The target was a DUF4259 domain-containing protein from Actinomycetes: MGTWGIGHFDNDEAADSANELDDLPAGERGALIRTTLEAAAGNSGYLEAPEGMLAVAVAALVASQVPGGDPVDESYGPEEPIPVLPTELRALAVRAIDRALAEKSELDELWEEPDRPSWLAELDRLREVPATA

The starting design was a minibinder of 92 residues: QPPRNLLPKEAIKLLRAAFRLLFDDGVPEVRLEGRLPDGSPVTVTARDGRITIRLGDITLTSRPRWEGDIARALFVDERTGRVLAKFIYRRR

A model of the two together, with the target as the first chain:
């Protein structure tokens, strides 16, 4: 499991999930996004980096549908459109991001100086979009 | 922002595959080949703890540093000494 940047799809788990989303029927993509966010947000144990990376990636998909949200990265994100997602996924995305930044998160532990401030800034920017919608 | 990854996605794809072979599958030596959109070759080779990627006139080398199951790899341009990509890799 590798990461090559601070972007939300700059990792193996997110890039592989983008391919999985592209391979699903369009009507099934929202359920996978919801399940991924729920798995992270509801994890009271140790959140392993693959789960954290997936949650952040699909949170970026939710954020991309919020007015004023940024498009998802074209290099490693899904190529097929994501249907309009239920708006309750916005609050769930915020909870999943908060979980990835909390205690017992391997993703949070992976990012060290000097890159950690840049990574945290990107997550803070991501979180603001669904939080203020 | 620090320029941690200045490589095209075709090169990143080969490095991703090389890391899985080396670190998850335990393959001792790796040679992978691909192409940029303009048709020019990209090659990743790995041997003796060294990973090398060649694209056009650029050669980048890394010796990943391990802490437990986490490797941190800086890919350094051999000619200029500049870091052009950084990977964090969690092995299984």
């Amino acid at each position: 499991m590798g990461t090559w940047g601070i972007g939300h799809f700059d990792n193996d788990e997110a890039a592989d999930s983008a391919n999985e989303l592209d391979d699903l029927p369009a009507g099934e993509r929202g359920a996978l996004i919801r399940t991924t966010l729920e798995a992270a947000a509801g994890n009271s144990g140790y959140l392993e980096a693959p789960e954290g990376m997936l949650a952040v990636a699909v949170a970026a998909l939710v954020a991309s549908q919020v007015p004023g949200g940024d498009p998802v990265d074209e290099s490693y994100g899904p190529e097929e459109p994501i249907p309009v997602l239920p708006t309750e996924l916005r609050a769930l995305a915020v909870r999943a991001i908060d979980r990835a930044l909390a205690e017992k998160s391997e993703l949070d532990e992976l990012w060290e100086e000097p890159d950690r401030p840049s990574w945290l800034a990107e997550l803070d920017r991501l979180r603001e979009v669904p939080a203020t919608a | 922002q620090p320029p941690r990854n200045l490589l095209p996605k075709e090169a990143i794809k080969l490095l991703r595959a090389a890391f899985r072979l080396l670190f998850d599958d335990g393959v001792p030596e790796v040679r992978l080949e691909g192409r940029l959109p303009d048709g020019s070759p990209v090659t990743v080779t790995a041997r003796d703890g060294r990973i090398t990627i060649r694209l056009g006139d650029i050669t980048l080398t890394s010796r990943p540093r391990w802490e437990g199951d986490i490797a941190r790899a800086l890919f350094v341009d051999e000619r200029t000494g500049r870091v052009l990509a950084k990977f964090i890799y969690r092995r299984r």

The site was largely acidic. It comprised the target's N-terminal strand (Met1 to Thr3), loop residues including Trp4, Glu48 and Tyr76, a helix bearing Asp12 and Asp16, and the stretch from Glu106 to Glu122. The binder paired its seventh strand with the target's N-terminal strand, flanked by contacts from its first helix, sixth strand and N-terminal loop.

All structures and effects here were computational: a prediction, not an assay, decided each outcome. Each step made replacements in the baseline, the best binder up to that point.

## Step 1

Bearing p.Ile70Leu + p.Lys86Arg + p.Ile88Leu, the binder was predicted to bind far less strongly. Leu70, on the sixth strand, still lay against target Leu110. On the seventh, Arg86 lost lysine's salt bridge to target Asp115, while Leu88 kept its backbone hydrogen bond to target Thr3 but left Trp111. Even conservative replacements apparently upset the fit. The starting design remained the baseline.

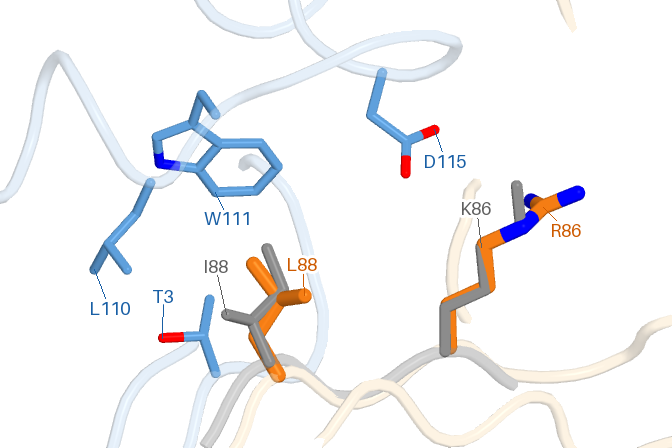
Binder p.Ile88Leu and p.Lys86Arg near target Thr3, Trp111 and Asp115, with old side chains gray, new ones orange and target residues blue. Dashes in these pictures mark polar contacts in a single prediction; some don't hold up in repeat predictions, and the text doesn't count them.

## Step 2

The predicted effect of p.Phe87Tyr + p.Ile88Phe + p.Arg90Val was reduced target engagement. The new rings on the seventh strand spread further, Tyr87 reaching target Gly2 and Thr3, and Phe88 reaching Leu110. Val90 kept the backbone bond to target Met1 but surrendered the salt bridges to Glu48 and Glu106, a loss that may have outweighed the added packing. The baseline stood.

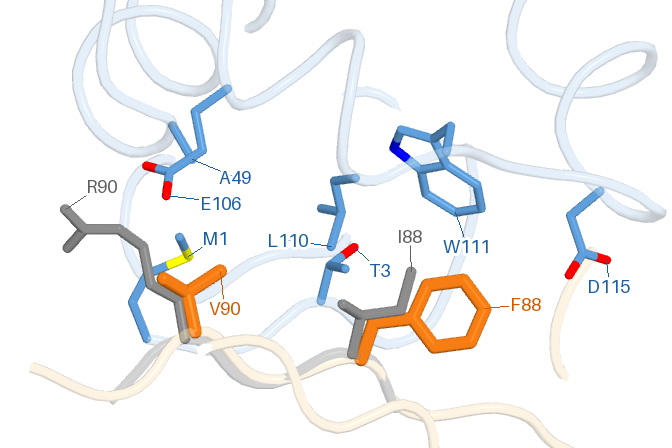
Binder p.Ile88Phe and p.Arg90Val near target Met1, Thr3, Glu106 and Trp111.

## Step 3

In the p.Arg20Met + p.Lys86Ile + p.Tyr89Asn variant, the modelled bond with the target was far weaker. Met20, on the first helix, lost the salt bridge to target Asp12. Ile86 exchanged its charge pairing with target Asp115 for packing there and on Gly5 and Trp111, and Asn89 only grazed the target's N-terminus. Nonpolar contact seemed poor compensation on this acidic surface, and nothing was carried forward.

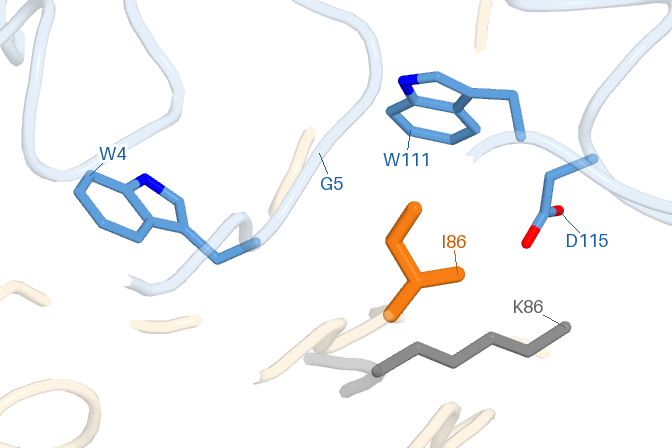
Binder p.Lys86Ile near target Gly5, Trp111 and Asp115.

## Step 4

The p.Arg16Gln + p.Arg72Phe + p.Ile88Leu variant showed far poorer predicted binding. No reliable complex emerged, so only the old contacts offered clues. Arg16, on the first helix, had paired with target Asp12 and Asp16, and Arg72, on the sixth strand, with target Glu112. Neither glutamine nor phenylalanine could supply that charge. The baseline was retained.

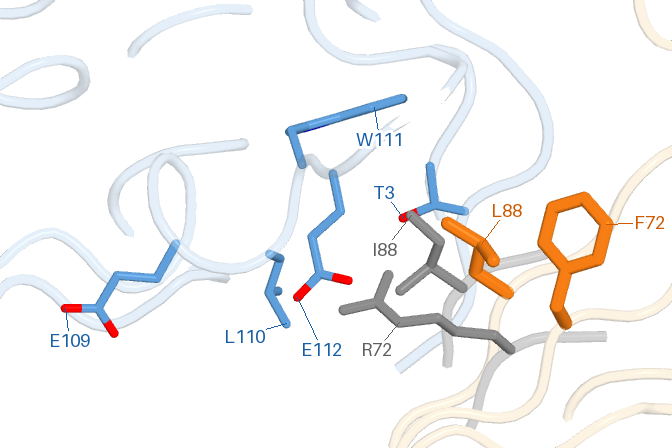
Binder p.Ile88Leu and p.Arg72Phe near target Thr3, Leu110, Trp111 and Glu112.

## Step 5

Bearing p.Lys9Tyr + p.Phe87Trp + p.Tyr89Glu, the binder was predicted to bind more strongly. Tyr9, on the first helix, covered target Ser75 as well as Tyr76, and the larger ring of Trp87 touched target Gly2 as well as Trp4. Glu89 preserved the hydrogen bond to the backbone of target Met1, though it brought a like charge near Asp12. Broader aromatic packing plausibly outweighed that repulsion. This variant became the baseline.

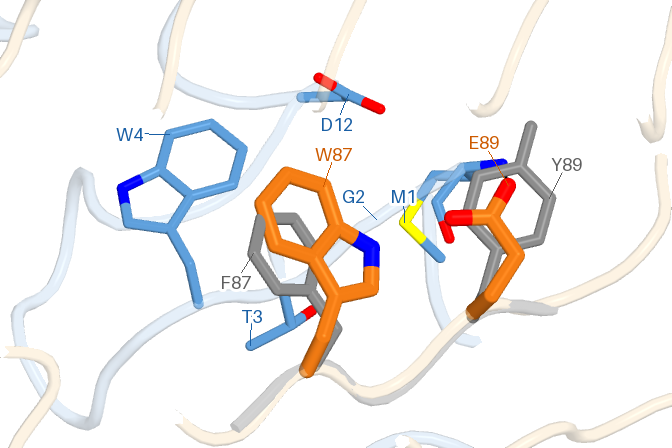
Binder p.Tyr89Glu and p.Phe87Trp near target Met1, Gly2, Trp4 and Asp12.

## Step 6

Computed target engagement was greatly reduced with p.Asn5Tyr + p.Arg20His + p.Arg72Phe, and the binder found no dependable placement. Asn5, in its N-terminal loop, had hydrogen-bonded to the backbone of target Trp4, while Arg20 and Arg72 had paired with target Asp16 and Glu112. Histidine, shorter and mostly neutral, was probably a poor substitute for arginine. The step 5 design remained the baseline.

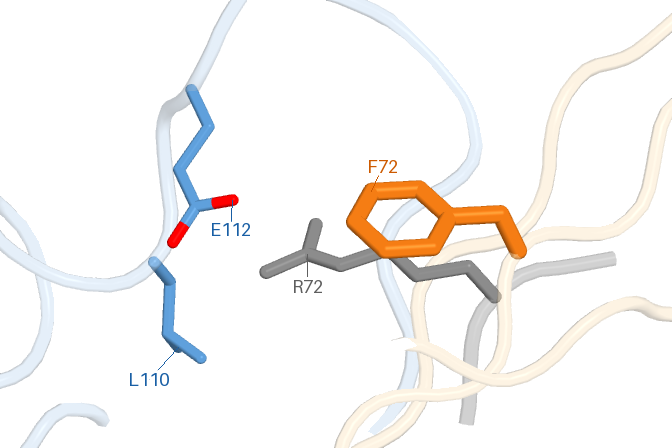
Binder p.Arg72Phe near target Leu110 and Glu112.

## Step 7

In the p.Tyr9Glu + p.Arg72Gln + p.Glu89Thr variant, the predicted bond with the target was much weaker. Glu9 scarcely met target Ser75 and Tyr76. Gln72, although polar, reproduced neither the salt bridge to target Glu112 nor the hydrogen bond to the Leu110 backbone. Thr89 still bonded to target Met1 but no longer packed there. With contact thinner at all three positions, the variant was dropped.

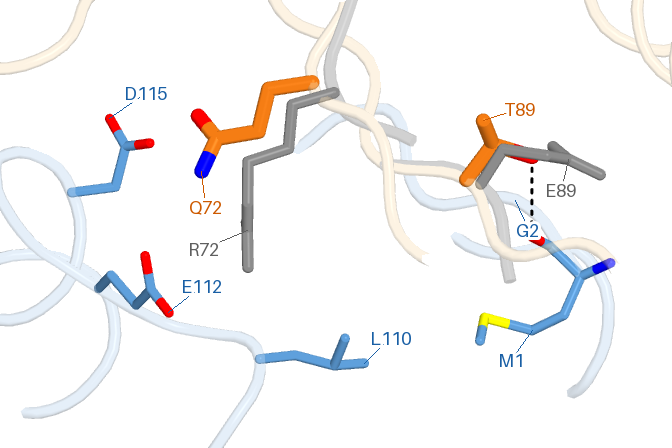
Binder p.Arg72Gln and p.Glu89Thr near target Met1, Leu110 and Glu112.

## Step 8

The p.Tyr9Lys + p.Arg50Asn + p.Lys86Glu variant showed poorer predicted binding. The restored Lys9 only brushed target Ser75 and Tyr76, and binder position 50, on the third strand, had no lasting contact in either form. Glu86 turned a salt bridge with target Asp115 into a meeting of like charges, which probably contributed alongside the lost ring. The baseline held.

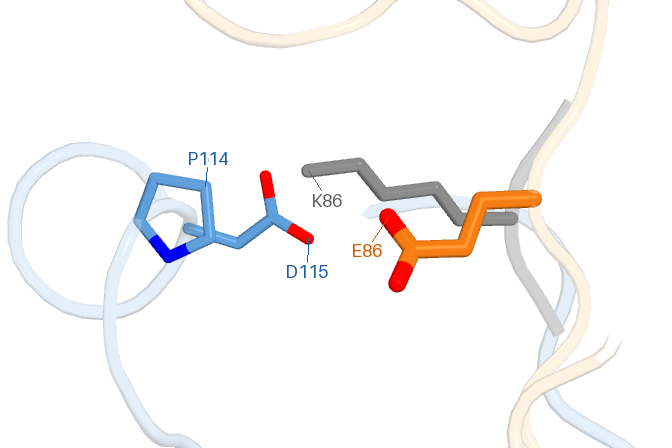
Binder p.Lys86Glu near target Pro114 and Asp115.

## Step 9

Bearing p.Tyr9Phe + p.Arg16Gln + p.Arg72Leu, the binder was expected to bind far less strongly. Its position on the target was uncertain, leaving no new contacts to interpret. Phe9 differed only by a hydroxyl, so the likelier cause was removal of the arginines that had engaged target Asp12, Asp16 and Glu112, as in step 4. The baseline was unchanged.

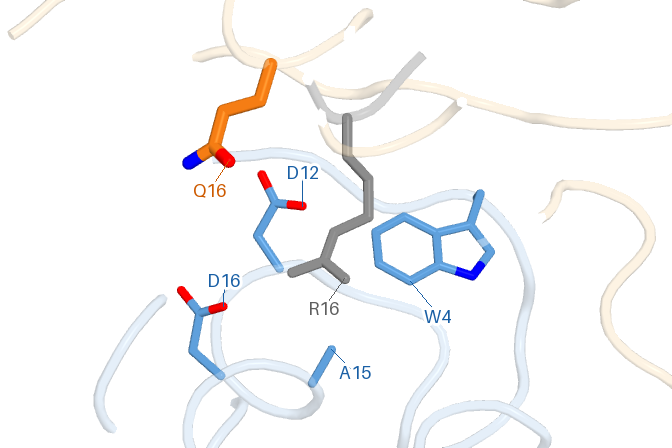
Binder p.Arg16Gln near target Trp4, Asp12 and Asp16.

## Step 10

The predicted effect of p.Pro2Trp + p.Glu89Tyr + p.Arg90Lys was improved target engagement. Pro2 had only skirted the target, whereas Trp2 lay against target Trp4, Gly5, Ile6, Trp111 and Asp115, hydrogen-bonding to the Trp4 backbone and, through its own backbone, to Asp115. An indole suited this patch, offering both a broad face and a hydrogen-bond donor.

The restored Tyr89 removed the like charge near target Asp12 and regained Gly2. Lys90 kept the salt bridges to target Glu48 and Glu106, though it no longer packed on Met1 or Pro50. Trp2 made the most conspicuous gain, but its share was not isolated. All three replacements entered the new baseline.

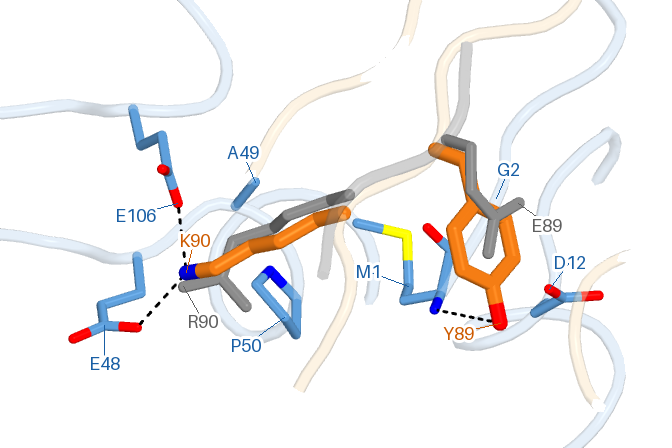
Binder p.Arg90Lys and p.Glu89Tyr near target Met1, Asp12, Glu48 and Glu106.

## Step 11

In the p.Ile70Asn + p.Arg72Glu + p.Lys86Arg variant, the computed bond with the target was far weaker. Polar Asn70 left target Leu110, and Glu72, now bearing the same charge as its former target partner Glu112, lost sustained contact. Arg86 preserved the salt bridge to target Asp115 this time, suggesting that the damage lay mainly on the sixth strand. The step 10 design stayed the baseline.

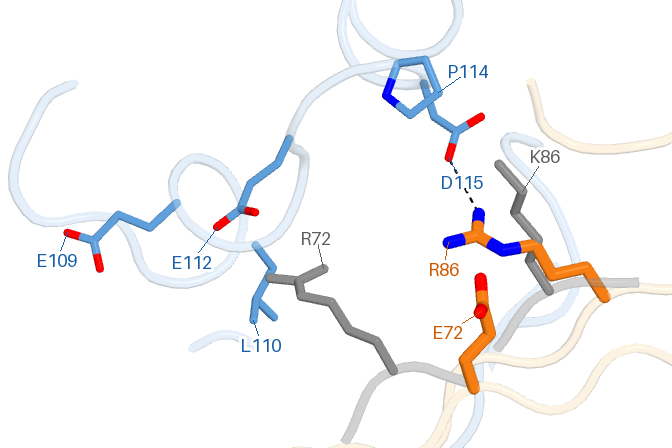
Binder p.Lys86Arg and p.Arg72Glu near target Leu110, Glu112 and Asp115.

## Step 12

The p.Arg20Asn + p.Lys86Pro + p.Tyr89Ile variant showed far poorer modelled binding. Asn20 lost the salt bridges to target Asp12 and Asp16, and Ile89 hardly reached target Met1 and Gly2. Pro86 touched target Trp111 and Asp115 without charge pairing and, lacking an amide hydrogen, may have disturbed its strand. New contacts from binder Leu7 and Tyr9 did not compensate, and the baseline stood.

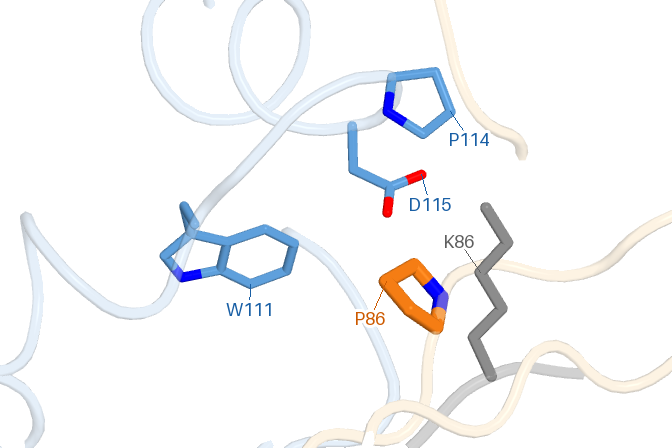
Binder p.Lys86Pro near target Trp111, Pro114 and Asp115.

## Step 13

Bearing p.Trp2Tyr + p.Arg4Gln + p.Arg16Met, the binder was predicted to bind less strongly. Tyr2 retained only packing on target Asp115, so a smaller aromatic did not reproduce tryptophan's network here. Gln4, in the same loop, lost the baseline's salt bridge to target Glu122. Met16 still lay on target Trp4 but could not pair with Asp12 or Asp16. The variant was set aside.

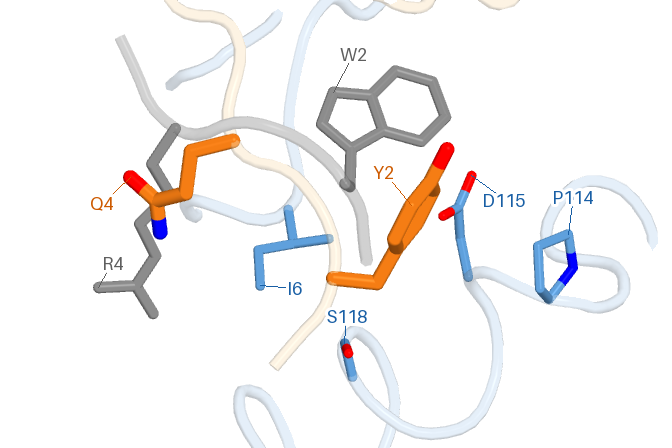
Binder p.Trp2Tyr and p.Arg4Gln near target Ile6 and Asp115, with the old binder laid onto the new pose.

## Step 14

Predicted target engagement was reduced with p.Arg4Tyr + p.Asp24Tyr + p.Lys90Ala. Neither tyrosine, in the loop or on the first helix, settled against the target, and contacts with target Ile6 and Glu122 disappeared. Ala90 kept its backbone bond to target Met1 but lost both salt bridges. Binder Arg92 took up target Glu106, perhaps softening the loss. The baseline was kept.

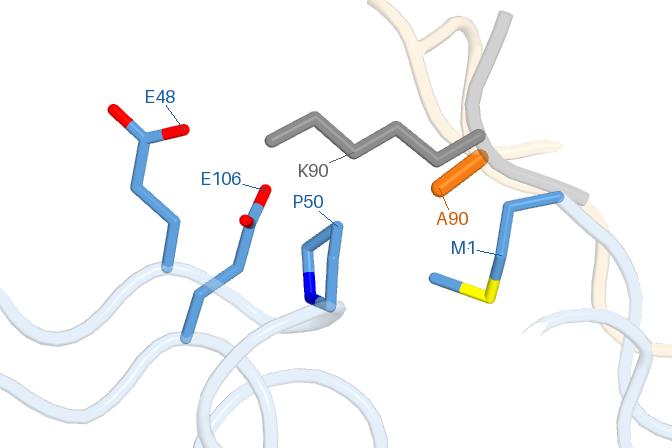
Binder p.Lys90Ala near target Met1, Glu48 and Glu106.

## Step 15

In the p.Ile70Thr + p.Lys86Pro + p.Tyr89Phe variant, the expected bond with the target was much weaker. The smaller Thr70 made only glancing contact with target Leu110, and Pro86 again forfeited the salt bridge to target Asp115. Phe89 packed on target Met1 without the hydrogen bond to its backbone. Any of these losses could have mattered, and the baseline remained.

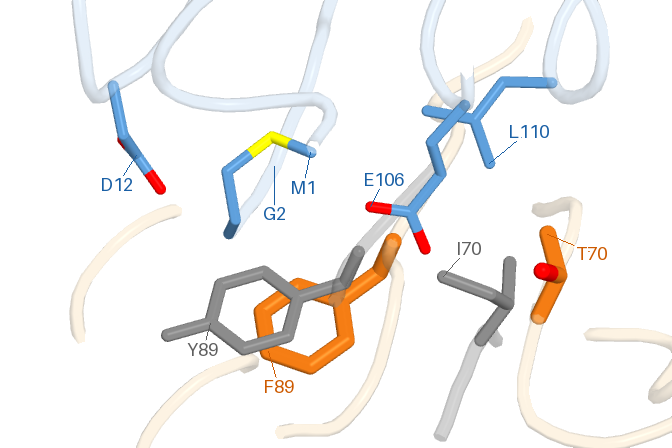
Binder p.Tyr89Phe and p.Ile70Thr near target Met1, Gly2 and Leu110.

## Step 16

The p.Trp2Arg + p.Ile12Arg + p.Lys90Arg variant showed far poorer predicted binding, with no trustworthy pose. Arg90 had served in earlier baselines, so suspicion fell on the other replacements. Trp2 had covered a largely nonpolar patch, and Ile12, on the first helix, had rested on target Trp4 and Tyr76. Positive charge probably suited neither place, despite the target's acidity. The baseline held.

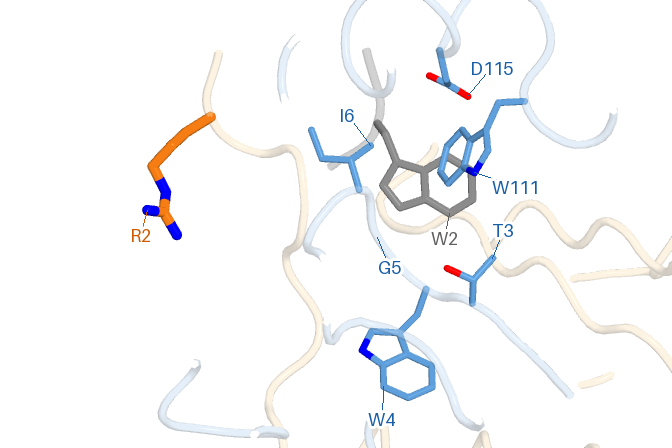
Binder p.Trp2Arg near target Trp4, Ile6, Trp111 and Asp115, with the variant laid onto the earlier design's pose.

## Step 17

Bearing p.Arg16Tyr + p.Tyr89Trp + p.Lys90Leu, the binder was predicted to bind far less strongly. Tyr16 offered target Asp12 a hydrogen bond in place of the salt bridges to Asp12 and Asp16. Trp89 packed on target Met1 and Gly2 but lost its hydrogen bond, while Leu90 touched target Glu106 without balancing its charge. Bulk apparently could not replace charge pairing, and the variant was discarded.

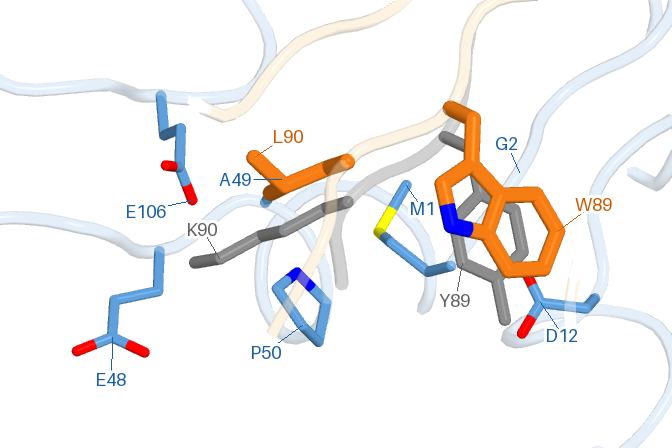
Binder p.Lys90Leu and p.Tyr89Trp near target Met1, Gly2, Glu48 and Glu106.

## The final design and the site's preferences

The best design came from step 10. It carried p.Pro2Trp + p.Lys9Tyr + p.Phe87Trp + p.Arg90Lys relative to the start, with stronger predicted binding and a confidently modelled interface.

Its sequence was: QWPRNLLPYEAIKLLRAAFRLLFDDGVPEVRLEGRLPDGSPVTVTARDGRITIRLGDITLTSRPRWEGDIARALFVDERTGRVLAKWIYKRR

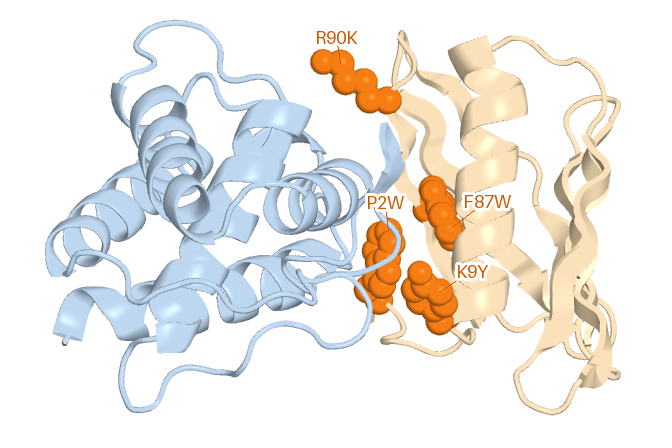
The whole final complex, with the target pale blue, the binder pale orange and side chains that differ from the start as orange spheres.

Because replacements always came in groups, preferences at single positions remained inferences. The predictions favored a binder strand paired through the backbones of residues 88 and 90 with target Thr3 and Met1, surrounded by well-placed positive charges. These were Arg16 and Arg20 for target Asp12 and Asp16, Arg72 for target Glu112, Lys86 for target Asp115, lysine or arginine at 90 for target Glu48 and Glu106, and Arg4 for target Glu122.

Between the charges, they favored large rings: Trp2 on the patch around target Ile6 and Trp111, Tyr9 against target Ser75 and Tyr76, Trp87 on target Trp4, and Tyr89 on target Met1, although glutamate was tolerated at 89. Isoleucine suited binder position 12, against target Trp4 and Tyr76, and positions 70 and 88, against target Leu110.

The predictions disfavored neutralizing or reversing the paired charges, placing proline at binder position 86, and putting polar or charged side chains at 12 or 70. Every variant that replaced Arg72 fell far below its baseline.